A minibinder against a bacterial DUF6922 domain-containing protein

The target is a DUF6922 domain-containing protein from bacteria.

Target sequence: MTFPPAVRACLWSYAVSALDIERDRTLIITNVLNYGTKEATKWLFSQYSARQIAAVVQKPLPGRWDKKSLALWALLFGVTPELRGRFSDAYALRSIG

Starting minibinder sequence: MSREEFREWAALFAEVYKKNAPGPMTRAEAERIFNLMMAGEDVSPGEAEERVDEIVEIWEAVRRQ

Structure prediction before any mutation:
């Protein structure tokens, strides 16, 4: 499967040729929402439904999200991310000032 | 971030918000979006107000489509 250059830039740590757009959707959505350019993000919405993307934001992969990116996309989709104690503790530790 | 880039992102965010939010974007929400977009940027209060106005303006334009 071939991804646009802007999307491949978000998947730098993966063997892109081995990725499947359906099987690996959670990973692809997560990386594009965290690191993607406007072009990569537009591609994302052309490939997946808003519901599919919102579901990933609602159940964020632990340790994979920039805090600001998660807050932004949660606001835009009107969802409250499900944060577990350990996940929430990890964010809290990074945010304790 | 350039003003052109800011407006392009704001337009994309407005389209997402329109499809998923139950009602119009409030100014408080536009302020939150601005702060998340510009986190860590040194922006004067006057410029911040202008940028938030732009988000509201762009949202209204997108909503009419």
């Amino acid at each position: 499967m071939t991804f646009p250059p802007a999307v491949r830039a978000c998947l730098w740590s993966y063997a892109v040729s081995a990725l499947d757009i359906e099987r690996d959707r959670t990973l692809i959505i997560t990386n594009v929402l965290n690191y993607g350019t406007k072009e990569a993000t537009k591609w994302l919405f052309s490939q997946y439904s808003a519901r599919q993307i919102a579901a990933v934001v609602q159940k964020p992969l632990p340790g994979r999200w920039d805090k600001k990116s998660l807050a932004l996309w949660a606001l835009l989709f009107g969802v409250t991310p499900e944060l577990r104690g350990r996940f929430s503790d990890a964010y809290a530790l990074r945010s304790i000032g | 971030m350039s003003r052109e880039e800011f407006r392009e992102w704001a337009a994309l965010f407005a389209e997402v918000y329109k499809k998923n939010a139950p009602g119009p974007m409030t100014r408080a929400e536009a302020e939150r979006i601005f702060n998340l977009m510009m986190a860590g940027e040194d922006v004067s209060p006057g410029e911040a107000e202008e940028r938030v106005d732009e988000i509201v303006e762009i949202w209204e334009a997108v909503r009419r489509q």

All structures and binding effects described here are computed predictions, and none has been measured.

The first mutant carries L12I, in helix 1 of the binder, and is predicted to bind better than the starting design. Leucine rests against target T41 and K42, whereas isoleucine keeps K42 and exchanges T41 for K38. Binder Y17 also gains a contact with target L75. Isoleucine branches closer to the backbone than leucine does, and this shape may fit better against the hydrocarbon stems of the target's lysines. The mutant becomes the template, the best design so far and the one on which further substitutions are made.

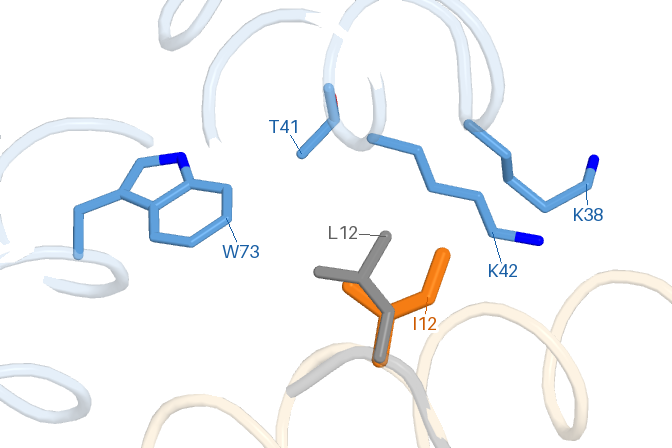
L12I beside target K38, T41, K42 and W73, with the old side chain in gray, the new one in orange and the target's residues in blue. The close-ups each come from a single predicted structure, whose polar contacts are dashed; the text follows the consensus of the predictions, so the two can differ.

With K19A, further along helix 1, the modelled interface is essentially unchanged. Neither lysine nor alanine holds a lasting contact with the target, so removing the long, charged side chain seems to cost nothing and gain nothing. The template keeps K19.

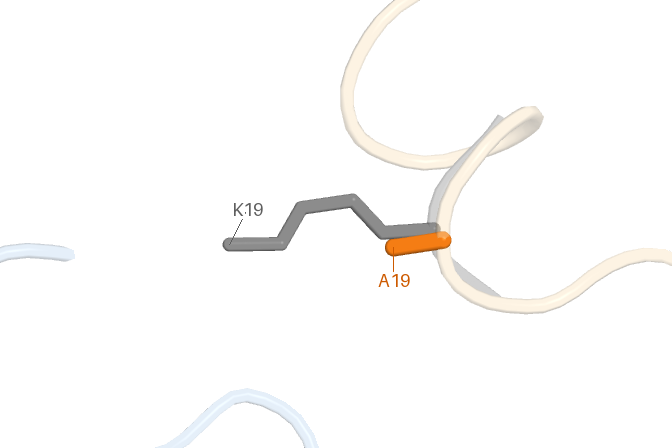
K19A on the binder, with no target residue near enough to be drawn.

The helix 1 substitution W9F underperforms in silico. Tryptophan lies across target T37, K38 and T41, while the smaller phenylalanine reaches only T37 and K38. Binder I12 picks up T41, and binder Y17 loses target L75. The broad indole probably covers this patch in a way that a single ring cannot, even with a neighbor's help. W9 stays.

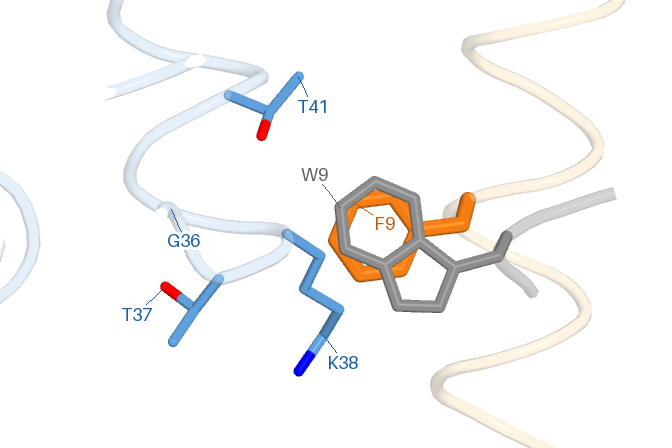
W9F with target G36, T37, K38 and T41.

A mutant combining I12L and K18R in helix 1 with A21V in the following loop is predicted to bind about as well as the template. Leucine returns to target T41 and K42, giving up K38, and position 18 has no stable contact as either lysine or arginine. Valine, unlike alanine, grazes target L75, L76, F77 and G78. Since leucine alone is less favorable than isoleucine, one of the other substitutions may be compensating, plausibly the valine. None is carried forward.

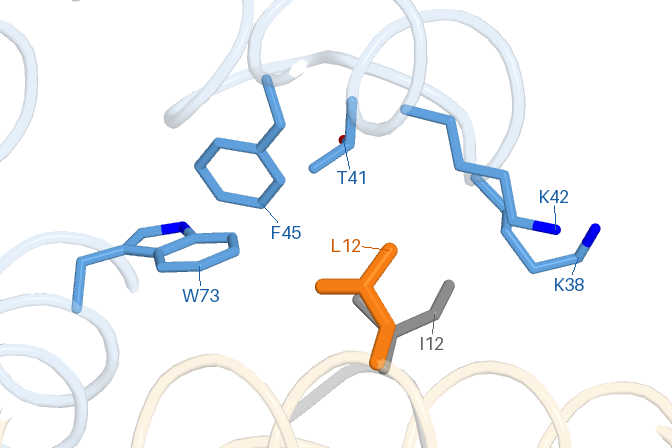
I12L among target K38, T41, K42, F45 and W73.

When W9Y puts tyrosine into helix 1, the modelled interface deteriorates. Tyrosine keeps target T37 and K38 and adds a hydrogen bond to the K38 backbone, but like phenylalanine it loses T41. Both smaller aromatics therefore fall short, which suggests that the area of the ring system matters more here than an added polar bond. The template retains tryptophan.

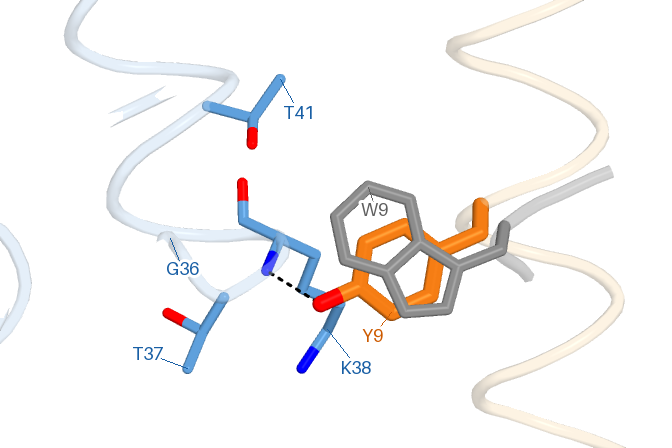
W9Y next to target G36, T37, K38 and T41.

Together, E5Q and I12E in helix 1 and I33F and L36N in helix 2 underperform by a wide margin in silico. In the template, E5 only brushes target K38, I12 lies against K38 and K42, I33 meets L72, L75 and L76, and L36 meets K68, A71 and L72. The mutant cannot be placed reliably on the target, so its contacts are unknown. Burying polar groups at binder positions 12 and 36 would be costly, and a ring at 33 could crowd the target's leucines, but these effects cannot be separated. The template stands.

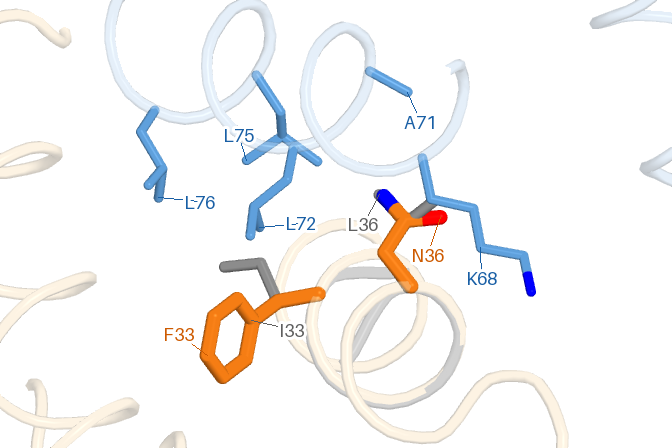
I33F and L36N, with the mutant overlaid on the template's pose, near target K68, A71, L72, L75 and L76.

The mutant bearing W9D and Y17V in helix 1 and I33V in helix 2 is predicted to bind far worse. No dependable binding mode emerges for it. Aspartate replaces the indole that covers target T37, K38 and T41, while the valines shorten side chains that share target L75 and L76, with binder I33 also reaching L72. A combined loss of nonpolar surface is the likely cause, and the substitutions are dropped.

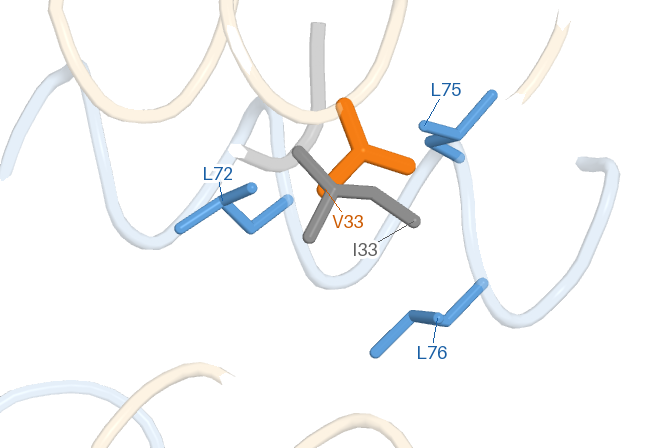
I33V with target L72, L75 and L76.

A21F, in the loop after helix 1, performs on a par with the template in silico. Where alanine has no persistent partner, phenylalanine settles against target F77 and G78, and binder N20 gains a hydrogen bond to the backbone of target L76. Binder Y17, however, loses target L75 and L76. The gains and losses appear to cancel, a reminder that a new contact must be weighed against what happens to its neighbors. The template is unchanged.

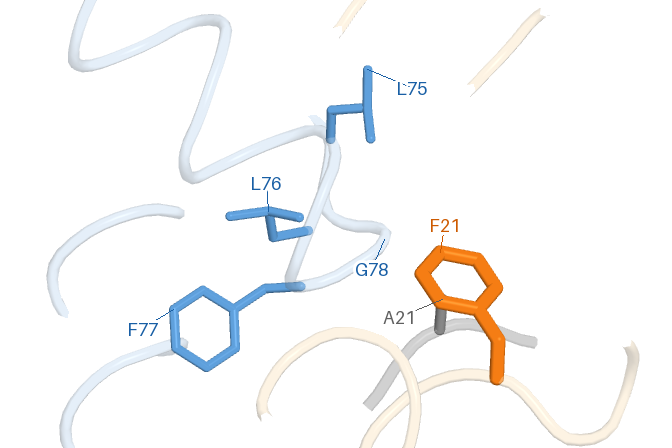
A21F alongside target L75, L76, F77 and G78.

With E5W, W9T and F13L in helix 1 and A39W in the loop after helix 2, the modelled interface deteriorates sharply. The mutant's position on the target is too uncertain to read. In the template, W9 covers target T37, K38 and T41, and F13 sits against L72, W73 and L76, so shrinking both plausibly removes important packing. The new tryptophans replace a glutamate that skims target K38 and an alanine that touches K68, and their bulk may add to the problem. None of these substitutions is kept.

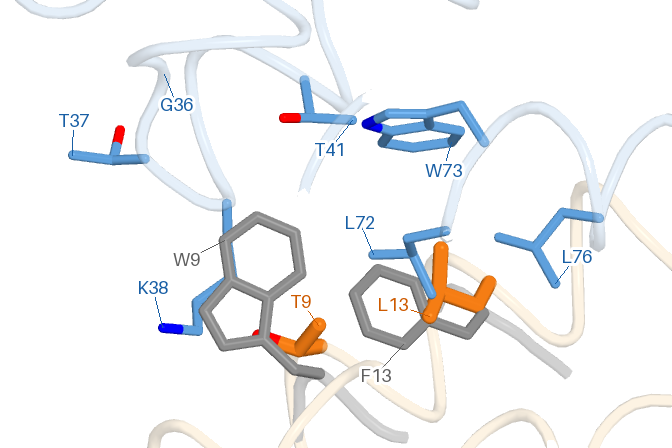
F13L and W9T with target T37, K38, T41, L72, W73 and L76.

N20W, at the end of helix 1, is predicted to bind worse. Asparagine contacts target F77, and tryptophan keeps that contact while extending to A50 and R51. The contacts do not explain the decline, though they show that touching more of the target need not help. N20 remains.

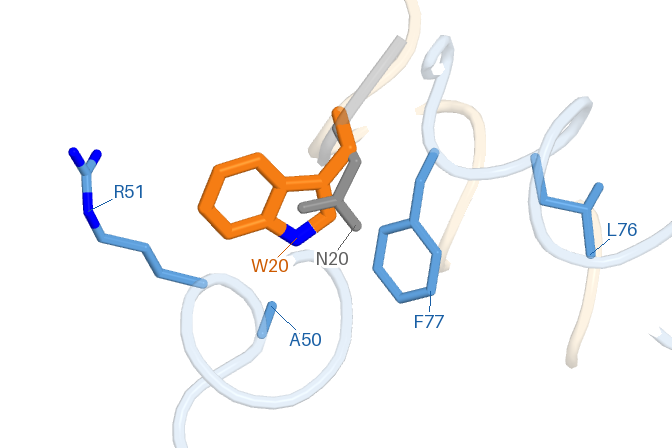
N20W near target A50, R51, L76 and F77.

The combination of V16W and N20V in helix 1 with I33W in helix 2 greatly underperforms in silico. In the template, V16 fits against target F45, L76 and F77, N20 against F77, and I33 against L72, L75 and L76. The mutant yields no trustworthy arrangement for comparison. All the incoming residues are hydrophobic, so the difficulty may be steric, with tryptophans occupying sites suited to compact side chains. The template is retained.

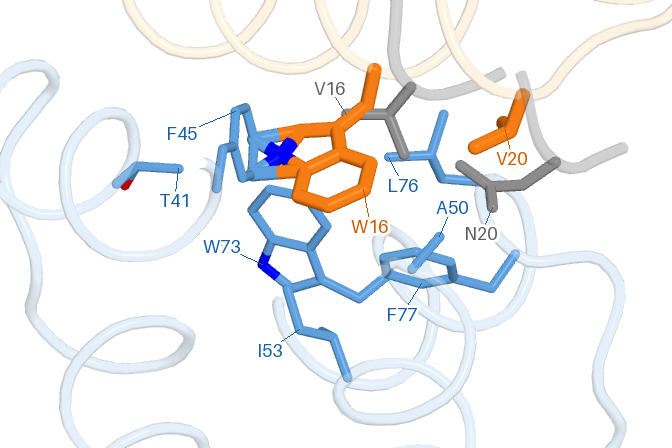
V16W and N20V amid target F45, A50, I53, W73, L76 and F77.

Another mutant brings together E4Q in helix 1, E29T in helix 2, D42P in the following loop and V52I in helix 3, and it outperforms the template in silico. Of these positions only 29 engages the target, where glutamate's glancing touch on L75 gives way to firmer packing by threonine. An uncharged side chain with a methyl group is a reasonable partner for leucine. The other substitutions could act through the binder's fold or overall charge, so the gain cannot be assigned to E29T alone. All four enter the new template.

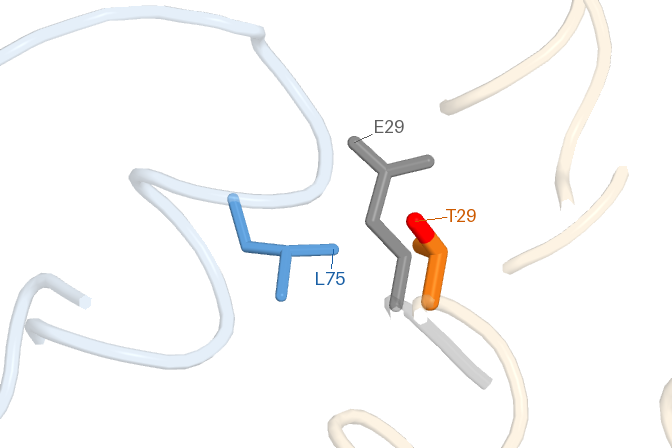
E29T beside target L75.

Introducing E5Y, W9Y and K19F into helix 1 gives a mutant predicted to bind much worse. Position 5 loses its faint contact with target K38, tyrosine at 9 again misses T41, and binder I33 loses target L72. The new F19 reaches target A50. W9Y is unfavorable by itself and probably contributes, although the larger decline here may also involve its companions. The mutant is set aside.

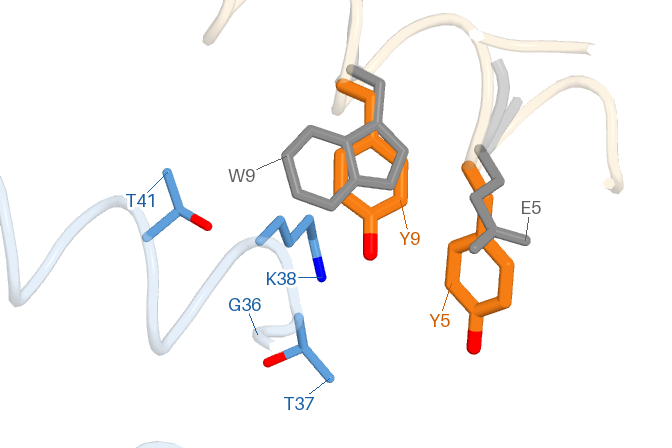
W9Y and E5Y with target G36, T37, K38 and T41.

E8D, in helix 1, leaves predicted binding about the same. Both glutamate and aspartate lie against target K38 and form a salt bridge with it. The flexible lysine can presumably meet a carboxylate at either length. The template keeps E8.

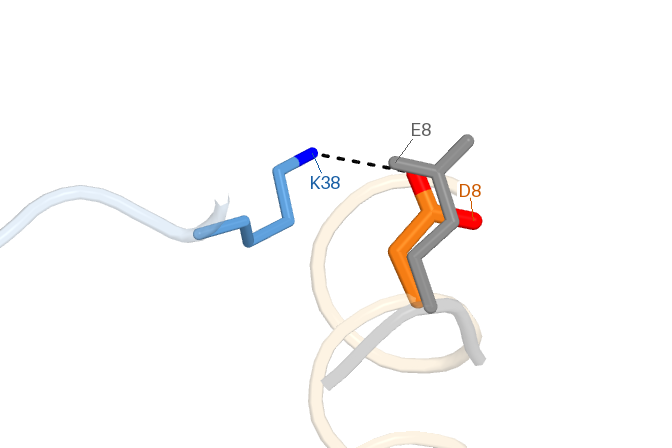
E8D and target K38.

Under Y17L and N20H in helix 1 and R32K in helix 2, the modelled interface deteriorates. Locally each substitution looks acceptable: leucine keeps target L76 and adds F77, histidine keeps F77 and hydrogen-bonds to its backbone, and lysine stays on L75 as arginine does. Elsewhere, though, binder V16 loses target W73 and L76, and binder T29 loses L75. These indirect losses of packing may outweigh the additions, and the substitutions are not adopted.

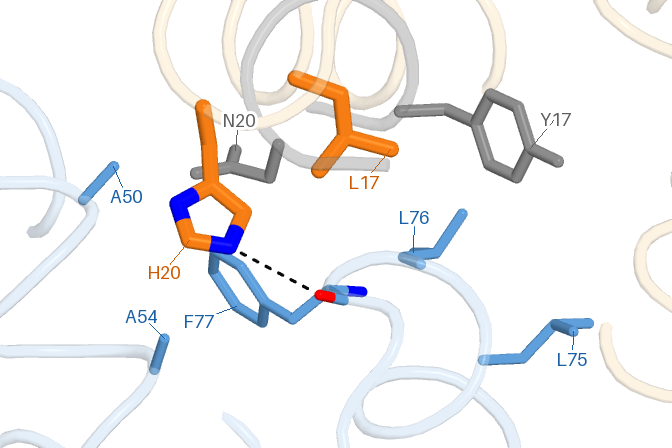
N20H and Y17L with target A50, A54, L75, L76 and F77.

The mutant with A21V in the loop after helix 1, F34H in helix 2 and E54D in helix 3 is predicted to bind better. Alanine in this template just brushes target L76, whereas valine makes light contact along L75, L76, F77 and G78. Positions 34 and 54 have no regular target partner before or after, and binder V16 loses target W73. A benefit from valine would agree with its possible compensation for I12L earlier, but it is never tested alone, and such faint contacts offer only a partial explanation. This mutant becomes the template.

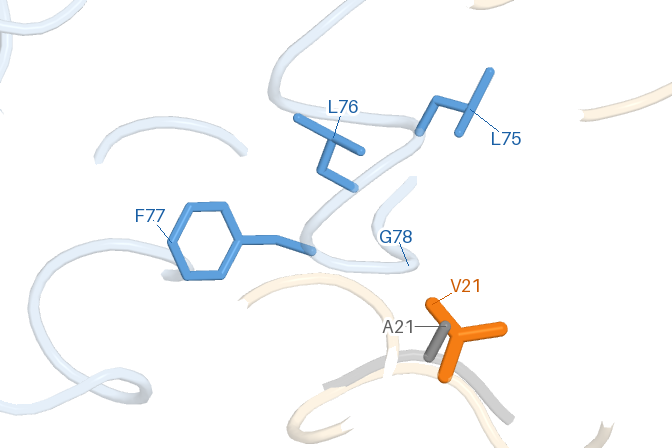
A21V next to target L75, L76, F77 and G78.

The single helix 1 substitution I12K underperforms severely in silico. Isoleucine lies against target K38 and K42, and with lysine in its place no credible bound orientation is found. A positive charge set between these lysines would be expected to repel them, besides giving up the branched nonpolar surface that meets their stems. I12 is kept.

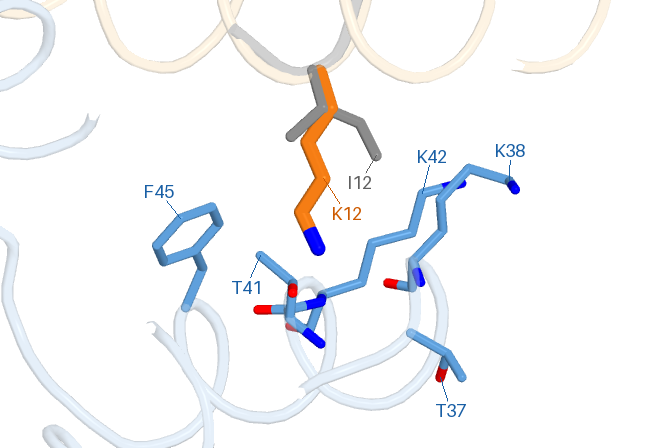
I12K, with the mutant superimposed on the template's pose, near target T37, K38, T41, K42 and F45.

Combining Q4K and I12L in helix 1, V21G in the following loop and V56Y in helix 3 yields a mutant predicted to bind worse. Leucine again trades target K38 for T41, glycine retains only a faint touch on L76, and binder V16 gains target W73 while losing L76. Positions 4 and 56 form no lasting target contact in either design. The result fits the earlier preference for isoleucine and a possible role for V21, without isolating either. The template stays as it is.

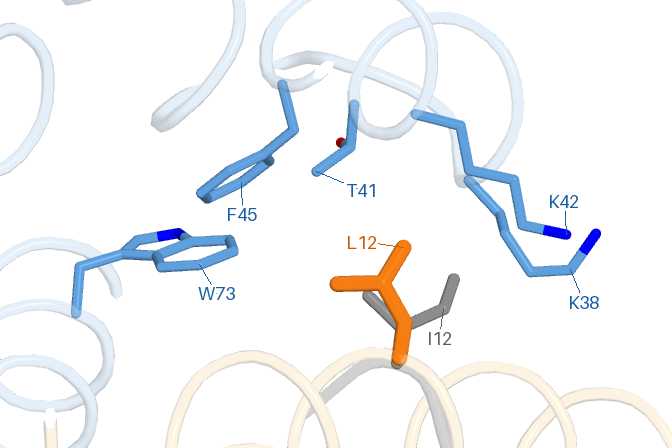
I12L with target K38, T41, K42, F45 and W73.

The best design overall is this template, which carries E4Q, L12I, A21V, E29T, F34H, D42P, V52I and E54D. It is predicted to bind far better than the starting design, and its interface is modelled with confidence.

Final sequence: MSRQEFREWAAIFAEVYKKNVPGPMTRATAERIHNLMMAGEPVSPGEAEERIDDIVEIWEAVRRQ

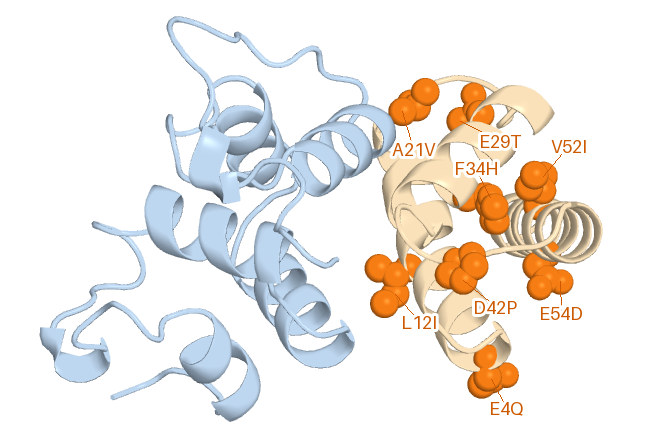
The whole final complex, with the target in pale blue, the binder in pale orange and the side chains that differ from the start as orange spheres.

The predictions favor a binder that presents a largely nonpolar face from helices 1 and 2. Around target T37, K38, T41 and K42, the clearest preferences are tryptophan at binder position 9, over phenylalanine or tyrosine, and isoleucine at 12, over leucine and especially lysine. Either acidic residue at binder position 8 supplies the salt bridge to target K38.

The target's hydrophobic surface of F45, A71, L72, W73, L75, L76 and F77 is covered by the binder's aromatic F13 and Y17 and aliphatic V16, I33 and L36, although the evidence for keeping these comes only from combined substitutions. At the margins, binder N20 meets target F77, R32 meets L75, and A39 meets K68. Valine at 21 and threonine at 29 belong to favorable combinations, with their individual worth unresolved.

The predictions disfavor a positive charge at binder position 12, a smaller side chain at 9 and tryptophan at 20, as well as combinations that shrink, greatly enlarge or add polarity to the central nonpolar residues. Against this target they favor preserving a close hydrophobic fit over adding hydrogen bonds or bulk at its edge.